Side-chain substitutions in a minibinder against a Streptomycetaceae flavoprotein

The target is a flavoprotein from Streptomycetaceae: MTRTLYLFCSAAPPVFDVAHVIEDAQSRGWNVCVGLTPAAARWVSESLDGLAALTGNPVRWQYKLPGEPDVWPPADAVLFAPATFNTVNAWALGLTDRFTVGVAAEALGKGVPVVAMPCTNAALAAHPQFEQSLTVLRGAGAELLFGEGGFVPGPAGQDAPPHFPWQTALDAVDRAAAERPA

The starting minibinder is: MSDDLWGDEYFSRFSTSELLSAARSLLKVYDDDSDEMKRLKRLFKKATENPEGSKEIAIEILKALARKYWNGD

Computed backbone of the complex, before any changes:
């Protein structure tokens, strides 16, 4: 039985990898449904048709209108990566005006495994609201891959660019889905 | 403090086609009348018209726009 992954992306540079991430998730046996924040949808606007063709599912960034049919199968797991500072905070505060945040928030209440990889610079990560938001989401059952074992912002003036460990994120999704009670 | 987190090494992992597609999208989203935007549009036109060096030009465009808008611009 094919399992469905909801892949949600905010507007941070790793979103430009999304086509490669879809292919990797498909190679792992996932049926992928891509959701984008409104800014991310604008950032990859040239790629939207290609992403829909690649996954075989519509790309979404808006709640459906009343009476419209569901166009995605139910999720077996959710990955929110990249998740910007704004996304993490809105999600932790229960601000669900954005489709992706609303679905991720509901997934926690449904017991669907949710993995997120936040992506923000070191200055924003030092804001006290960010750590509070991580704590809230972890307490609600989300796996937040930030810091060791996840995304680590590089120090200012570092020559090497930061690494966004997509493989780590997908491995966490695979593990979380495998541990789900039947 | 330097926030140059997404530099040459990060972007070099993508194909030239992928980089140009991303640059086109960001130039469209953040278009304005600034001298910097005019310069980036000229660079983009040069990169699409001449395959030699187009990857490096696309990376320069992405660095400029990601730096500006990554930090809340």
């Amino acid at each position: 039985m094919t399992r469905t992954l909801y892949l949600f992306c905010s507007a941070a540079p790793p979103v430009f990898d999304v086509a490669h991430v879809i292919e990797d998730a498909q190679s792992r046996g996932w049926n992928v449904c891509v959701g984008l924040t409104p800014a991310a949808a604008r950032w990859v606007s040239e790629s939207l048709d290609g992403l829909a063709a690649l996954t075989g599912n519509p790309v979404r960034w808006q709640y459906k209108l009343p009476g419209e049919p569901d166009v995605w199968p139910p999720a077996d797991a959710v990955l929110f990566a990249p998740a910007t500072f704004n996304t993490v905070n809105a999600w932790a505060l229960g601000l669900t005006d954005r489709f992706t945040v609303g679905v991720a928030a509901e997934a926690l209440g449904k017991g669907v495994p949710v993995v997120a990889m936040p992506c923000t610079n070191a200055a924003l990560a030092a804001h006290p609201q960010f750590e509070q938001s991580l704590t809230v989401l972890r307490g609600a059952g989300a796996e937040l891959l930030f810091g060791e074992g996840g995304f680590v912002p590089g120090p200012a003036g570092q020559d090497a660019p930061p690494h966004f460990p997509w493989q780590t994120a997908l491995d966490a999704v695979d593990r979380a889905a495998a541990e789900r009670p039947a | 403090m330097s926030d140059d987190l997404w530099g040459d090494e990060y972007f070099s992992r993508f194909s030239t086609s992928e980089l140009l597609s991303a640059a086109r999208s960001l130039l469209k989203v953040y278009d304005d009348d600034s001298d910097e935007m005019k310069r980036l549009k000229r660079l983009f036109k040069k990169a699409t018209e001449n395959p030699e060096g187009s990857k490096e030009i696309a990376i320069e465009i992405l660095k400029a726009l990601a730096r500006k808008y990554w930090n809340g611009d």

Every structure and every effect on binding described here comes from a computational prediction, not a measurement.

The first design makes the substitution S25→H in the binder's second helix and is predicted to weaken binding. Serine lies against target W43 and hydrogen bonds to its backbone. With histidine, the model cannot place the binder reliably, so there are no new contacts to compare. A rigid ring may fit poorly so near the target's main chain. The starting sequence remains the working design.

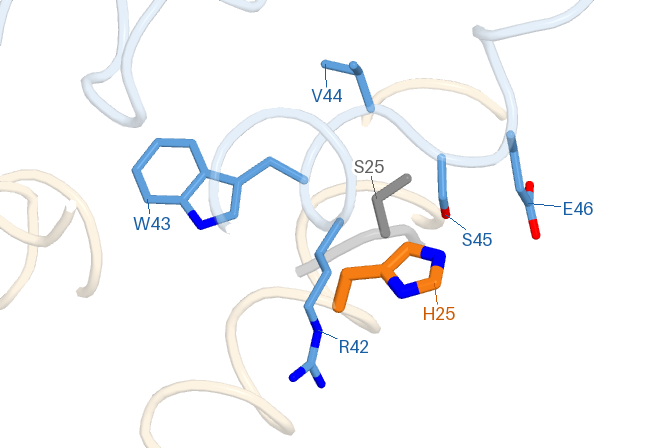
S25→H beside target R42 through E46, with the old side chain in gray, the new one in orange and target residues in blue. Only one of the repeated predictions is pictured each time, with dashes for its possible hydrogen bonds; the text counts only contacts that most of the models share.

L5→Q, in the loop near the binder's N-terminus, is predicted to strengthen binding greatly. Leucine rests on target N121 and P162, whereas glutamine lies against target F151 and hydrogen bonds to the backbone of V152 and G154. Its amide can pair with main-chain groups as leucine cannot, which probably helps anchor the loop. Elsewhere, binder D73 gains a salt bridge with target R98, and the backbone of binder V29 gains a hydrogen bond to target R42. This becomes the working design.

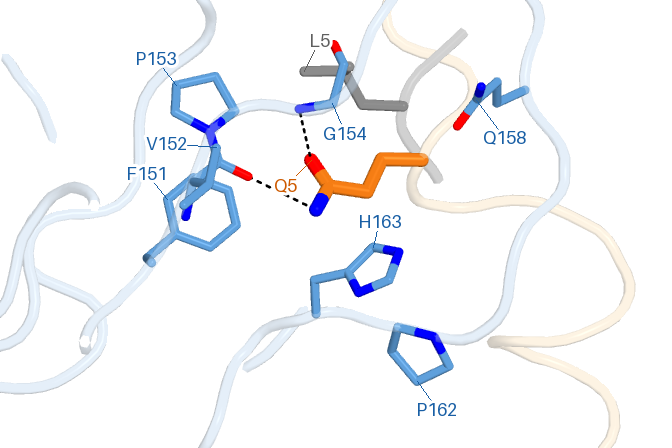
L5→Q with target F151, V152, G154 and P162.

Pairing W6→I with S25→Y gives a design that is much less likely to bind, by the model. In the working design, the binder's loop residue W6 touches target P13, P14, C119 and F151, while binder S25 meets target W43 and S45. The variant has no dependable pose. Isoleucine may be too small to replace the indole, and tyrosine may be too bulky at position 25, but their effects cannot be separated. Neither is kept.

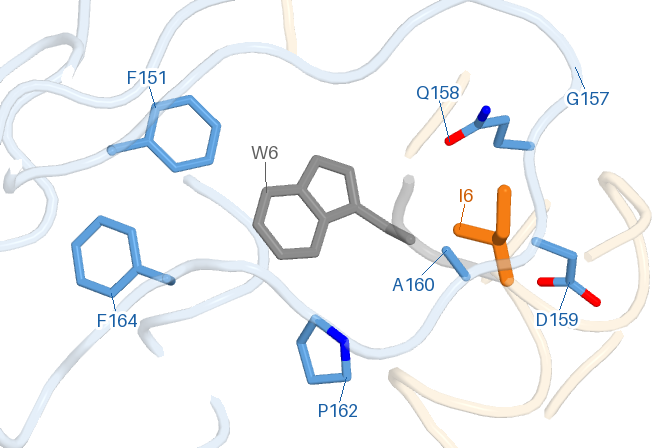
W6→I, laid onto the earlier design's pose, near target F151, A160 and P162.

E9→D, in the first helix, leaves predicted binding about the same. Glutamate only grazes target D159, A160 and P161, and the shorter aspartate makes no lasting contact. Binder S21 gains a hydrogen bond to target S47, while binder V29 loses its hold on target R42. Position 9 seems peripheral, and the working design keeps glutamate.

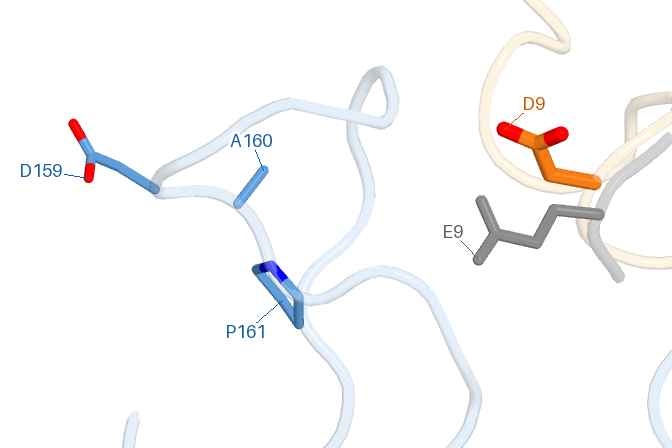
E9→D beside target D159, A160 and P161.

For S25→Q, the predicted effect is roughly neutral. Serine touches target W43 and hydrogen bonds to S45. Glutamine extends across target W43, V44 and E46 and bonds to the backbone of W43, S45 and E46. However, binder R24 stops resting on target E46 and binder V29 loses its bond to target R42, which may offset the gains. The site appears to tolerate a longer polar side chain if it is flexible, but added contacts need not mean improvement. Serine stays.

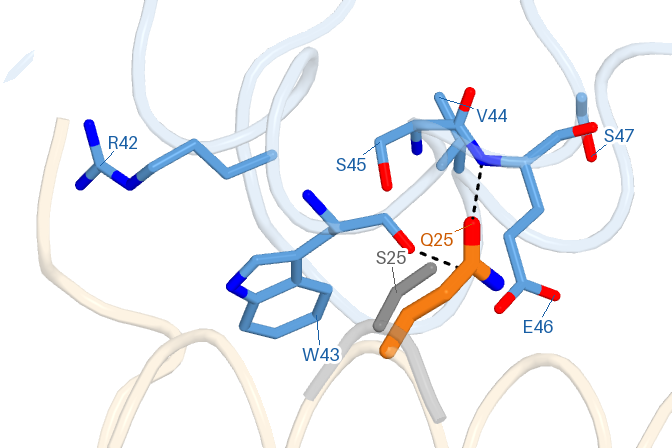
S25→Q along target R42 through S47.

Together, D8→H and D73→Q are predicted to diminish binding sharply. Position 8, in the first helix, has no stable target contact with either side chain. The binder's C-terminal D73 touches target A39, hydrogen bonds to N86 and forms the salt bridge with R98. Neutral glutamine instead uses its backbone to bond to target T84 and N86. The pose shifts, and binder Q5 loses its contacts with target F151, V152 and G154. Losing the charge pair is a plausible cause, although D8→H may contribute. Both are discarded.

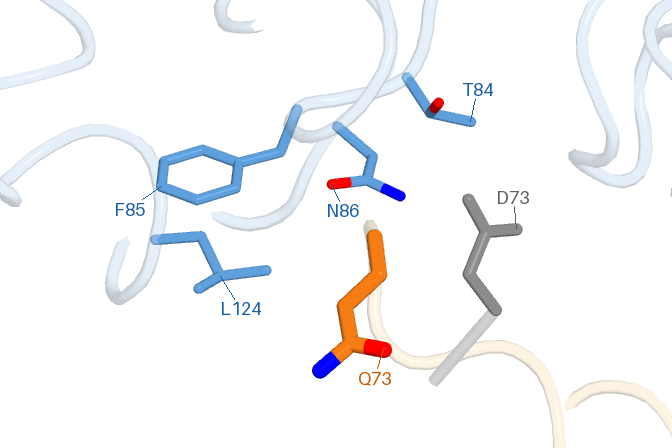
D73→Q, with the old binder laid onto the new pose, near target T84, F85, N86 and L124.

The design carrying A22→M and Y69→R is less likely to bind, by the model. In the second helix, methionine lies against target F16 just as alanine does. In the fourth, tyrosine brushes target W43, while arginine finds no steady partner. Binder Q5 also loses contact with target F151 and V152. Extra bulk against F16 could disturb the fit, but either substitution may be responsible, and the working design is unchanged.

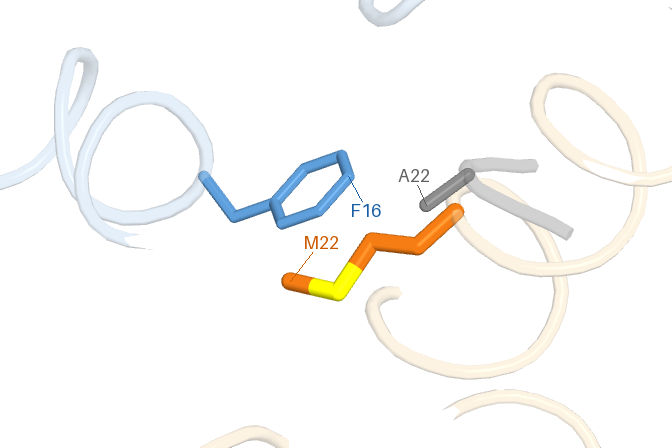
A22→M against target F16.

S17→P is predicted to boost binding. Neither residue holds a contact with the target, so direct interactions do not explain the gain. The position lies at the beginning of the second helix, where proline is often well tolerated and may stiffen the backbone. Nearby, binder S21 gains a hydrogen bond to target E46, while binder Y10 parts from target P162. The working design now carries Q5 and P17.

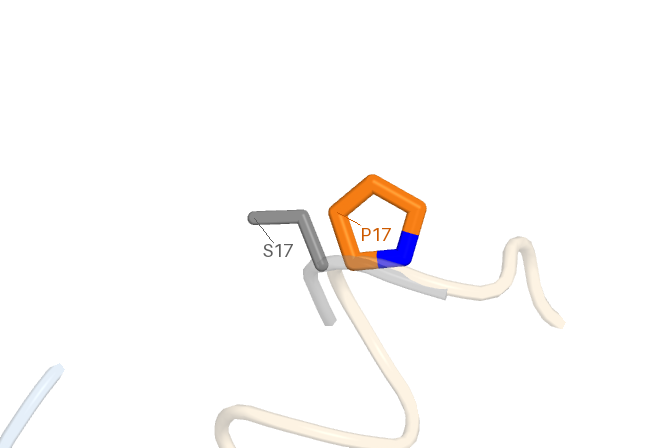
S17→P, with no target residue close enough to be drawn.

When L26→M is combined with L62→F, the predicted effect is strongly negative. The two leucines, from the second and fourth helices, both touch target F16, and binder L26 also touches target W43. Methionine retains only W43, while phenylalanine stays on F16. Binder S25 and V29 no longer lie against target W43 and R42, respectively. Both replacements are hydrophobic, which suggests that shape matters here as well as nonpolar character. Neither is carried forward.

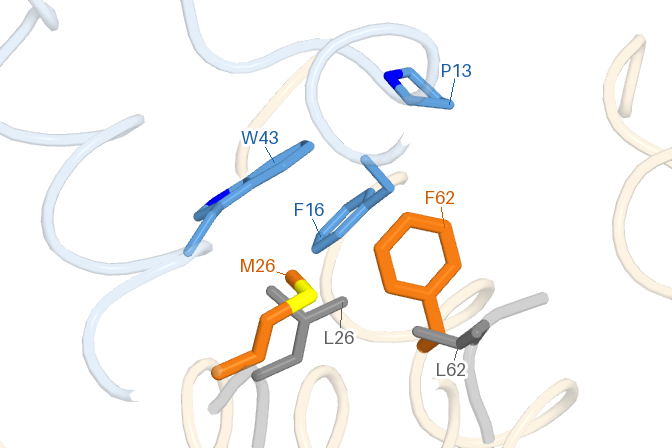
L26→M and L62→F with target P13, F16 and W43.

Y10→F, which removes a hydroxyl from the first helix, is predicted to weaken binding. Tyrosine lies against target P13 and H163 and hydrogen bonds to D17 and the backbone of P13. Phenylalanine can make neither bond and settles against target P13, P14, A160 and P161. The pose shifts, and binder W6 leaves target P13 and P14. The hydroxyl probably holds this part of the binder in register, and tyrosine is retained.

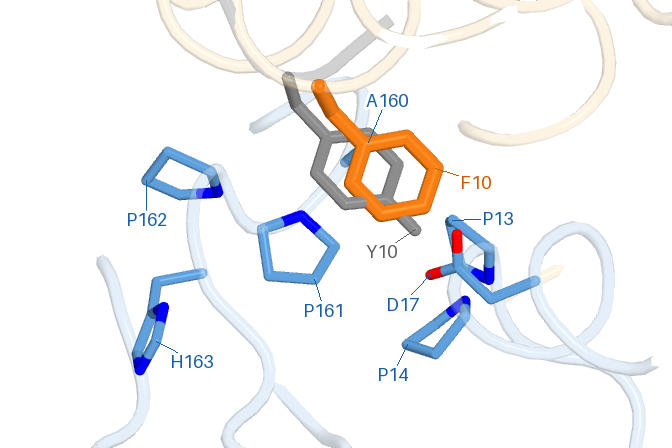
Y10→F among target P13, P14, D17, A160, P161 and H163.

With Q5→S and F14→G, the binder is far less likely to bind, by the model. Q5 bonds to the backbone of target V152 and G154, and binder F14, in the loop before the second helix, covers target F16 and D17. No reliable arrangement emerges for the variant. Serine may be too short to reach glutamine's partners, while glycine removes an aromatic surface and loosens the loop. Either could account for the loss, and both are dropped.

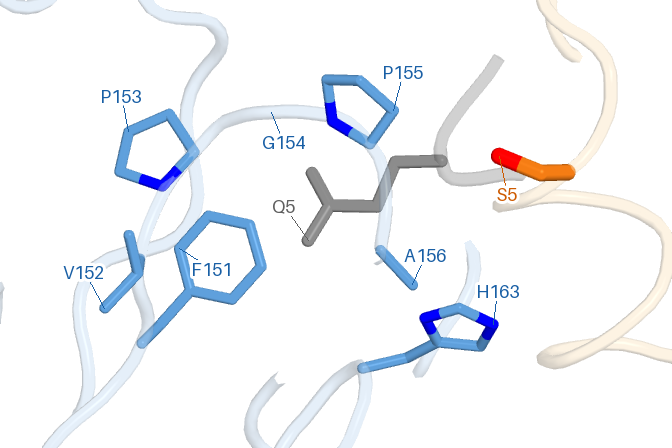
Q5→S, laid onto the earlier design's pose, near target F151, V152 and G154.

A22→E is predicted to diminish binding greatly. Glutamate still touches target F16, but it brings a charge against a nonpolar ring, where shedding water is likely to be costly. Binder S25 also loses its contacts with target W43 and S45. A new salt bridge between binder K28 and target E46 evidently does not compensate, and alanine stays.

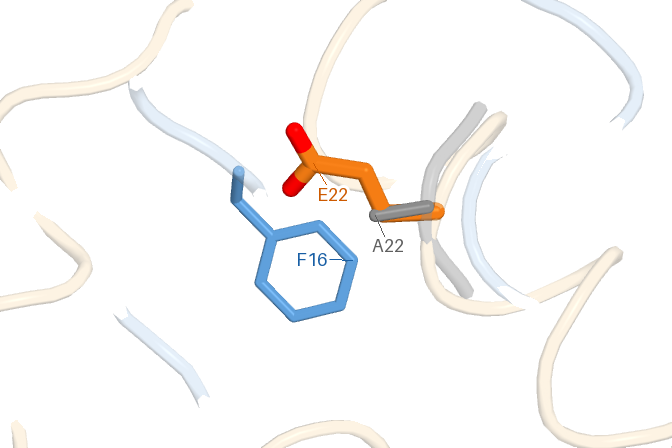
A22→E against target F16.

At the same position, the predicted effect of A22→S is negative. Serine preserves the contact with target F16 and binder S25 gains bonds to the target backbone, but binder Y30 loses its hydrogen bond to target W43 and binder S21 loses its bond to target E46. Taken with the glutamate and, more tentatively, the methionine design, this suggests that position 22 suits a side chain both small and nonpolar. The working design keeps A22.

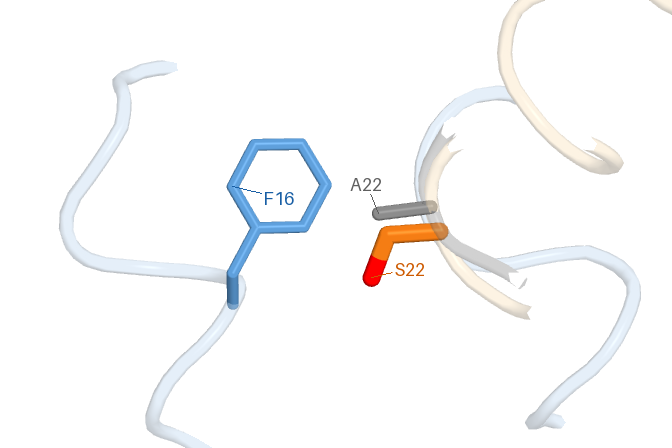
A22→S against target F16.

V29→A and L62→P together are predicted to strengthen binding. Alanine, in the second helix, keeps valine's contact with target R42, while proline gives up leucine's contact with target F16. Binder S25 gains contact with target V44 and a bond to the backbone of S45, and binder S21 switches its hydrogen bond from target E46 to S47. The second helix may sit more snugly, but neither substitution can be credited alone. Proline usually disrupts a helix, and the contacts do not explain its acceptance in the fourth. Both join the working design.

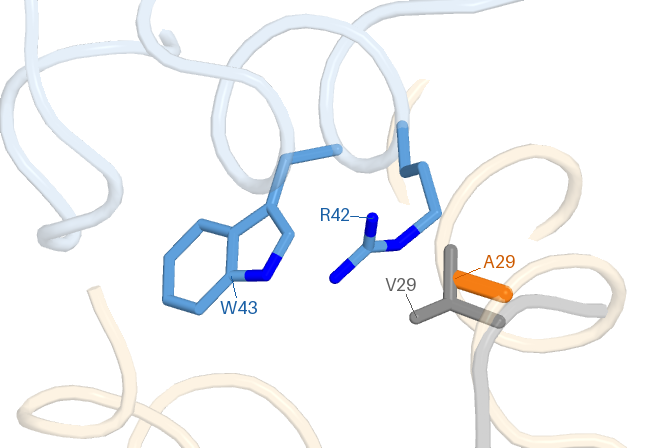
V29→A beside target R42 and W43.

D3→S with F14→I is predicted to weaken binding severely. In the N-terminal loop, aspartate only skims target N121, and serine makes no persistent contact. At position 14, phenylalanine lies against target F16 and D17, which isoleucine scarcely reaches. Losing the broad ring seems the likelier cause and fits the earlier glycine design, although neither design changes F14 alone. Both substitutions are set aside.

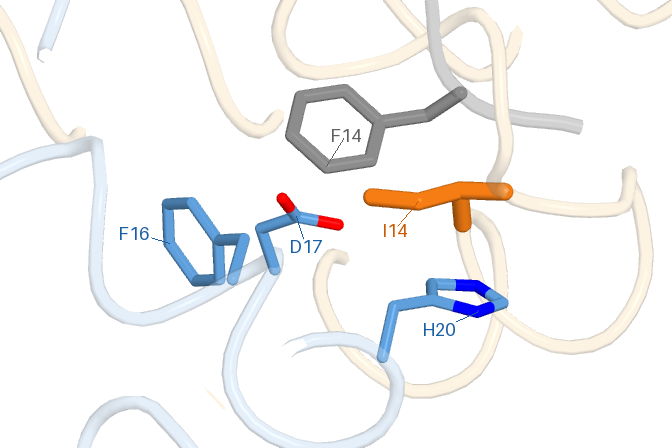
F14→I with target F16, D17 and H20.

The best design overall carries L5→Q, S17→P, V29→A and L62→P, and by the model it is far more likely to bind than the starting design. Its sequence is: MSDDQWGDEYFSRFSTPELLSAARSLLKAYDDDSDEMKRLKRLFKKATENPEGSKEIAIEIPKALARKYWNGD

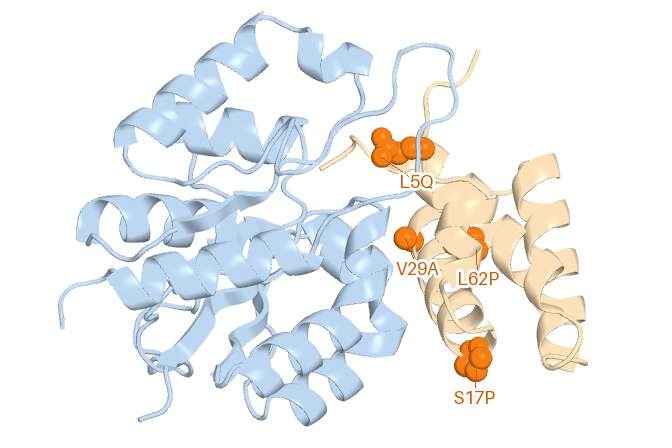
The whole final complex, with the target in pale blue, the binder in pale orange and the side chains that differ from the start as orange spheres.

Against this target, the predictions favor aromatic and nonpolar side chains over the exposed rings and prolines. In the confidently modelled final interface, binder W6 and W70 meet the surface around target P13 and C119. Binder F11, F14, A22 and L26 surround target F16, and binder L26, Y30 and A66 cover target W43. Position 22 does best with alanine, and position 14 appears to need its ring.

The predictions also favor well-placed polar groups: glutamine at binder position 5 for the backbone of target V152 and G154, tyrosine at 10 for target P13 and D17, and serine or glutamine at 25 for the target backbone around W43. Proline is favored at 17, as is the pair A29 and P62. They disfavor rings at 25, polar or charged residues at 22 and loss of the hydroxyl at 10. On the weaker evidence of paired substitutions, they also favor leaving binder W6, F14, L26 and D73 in place.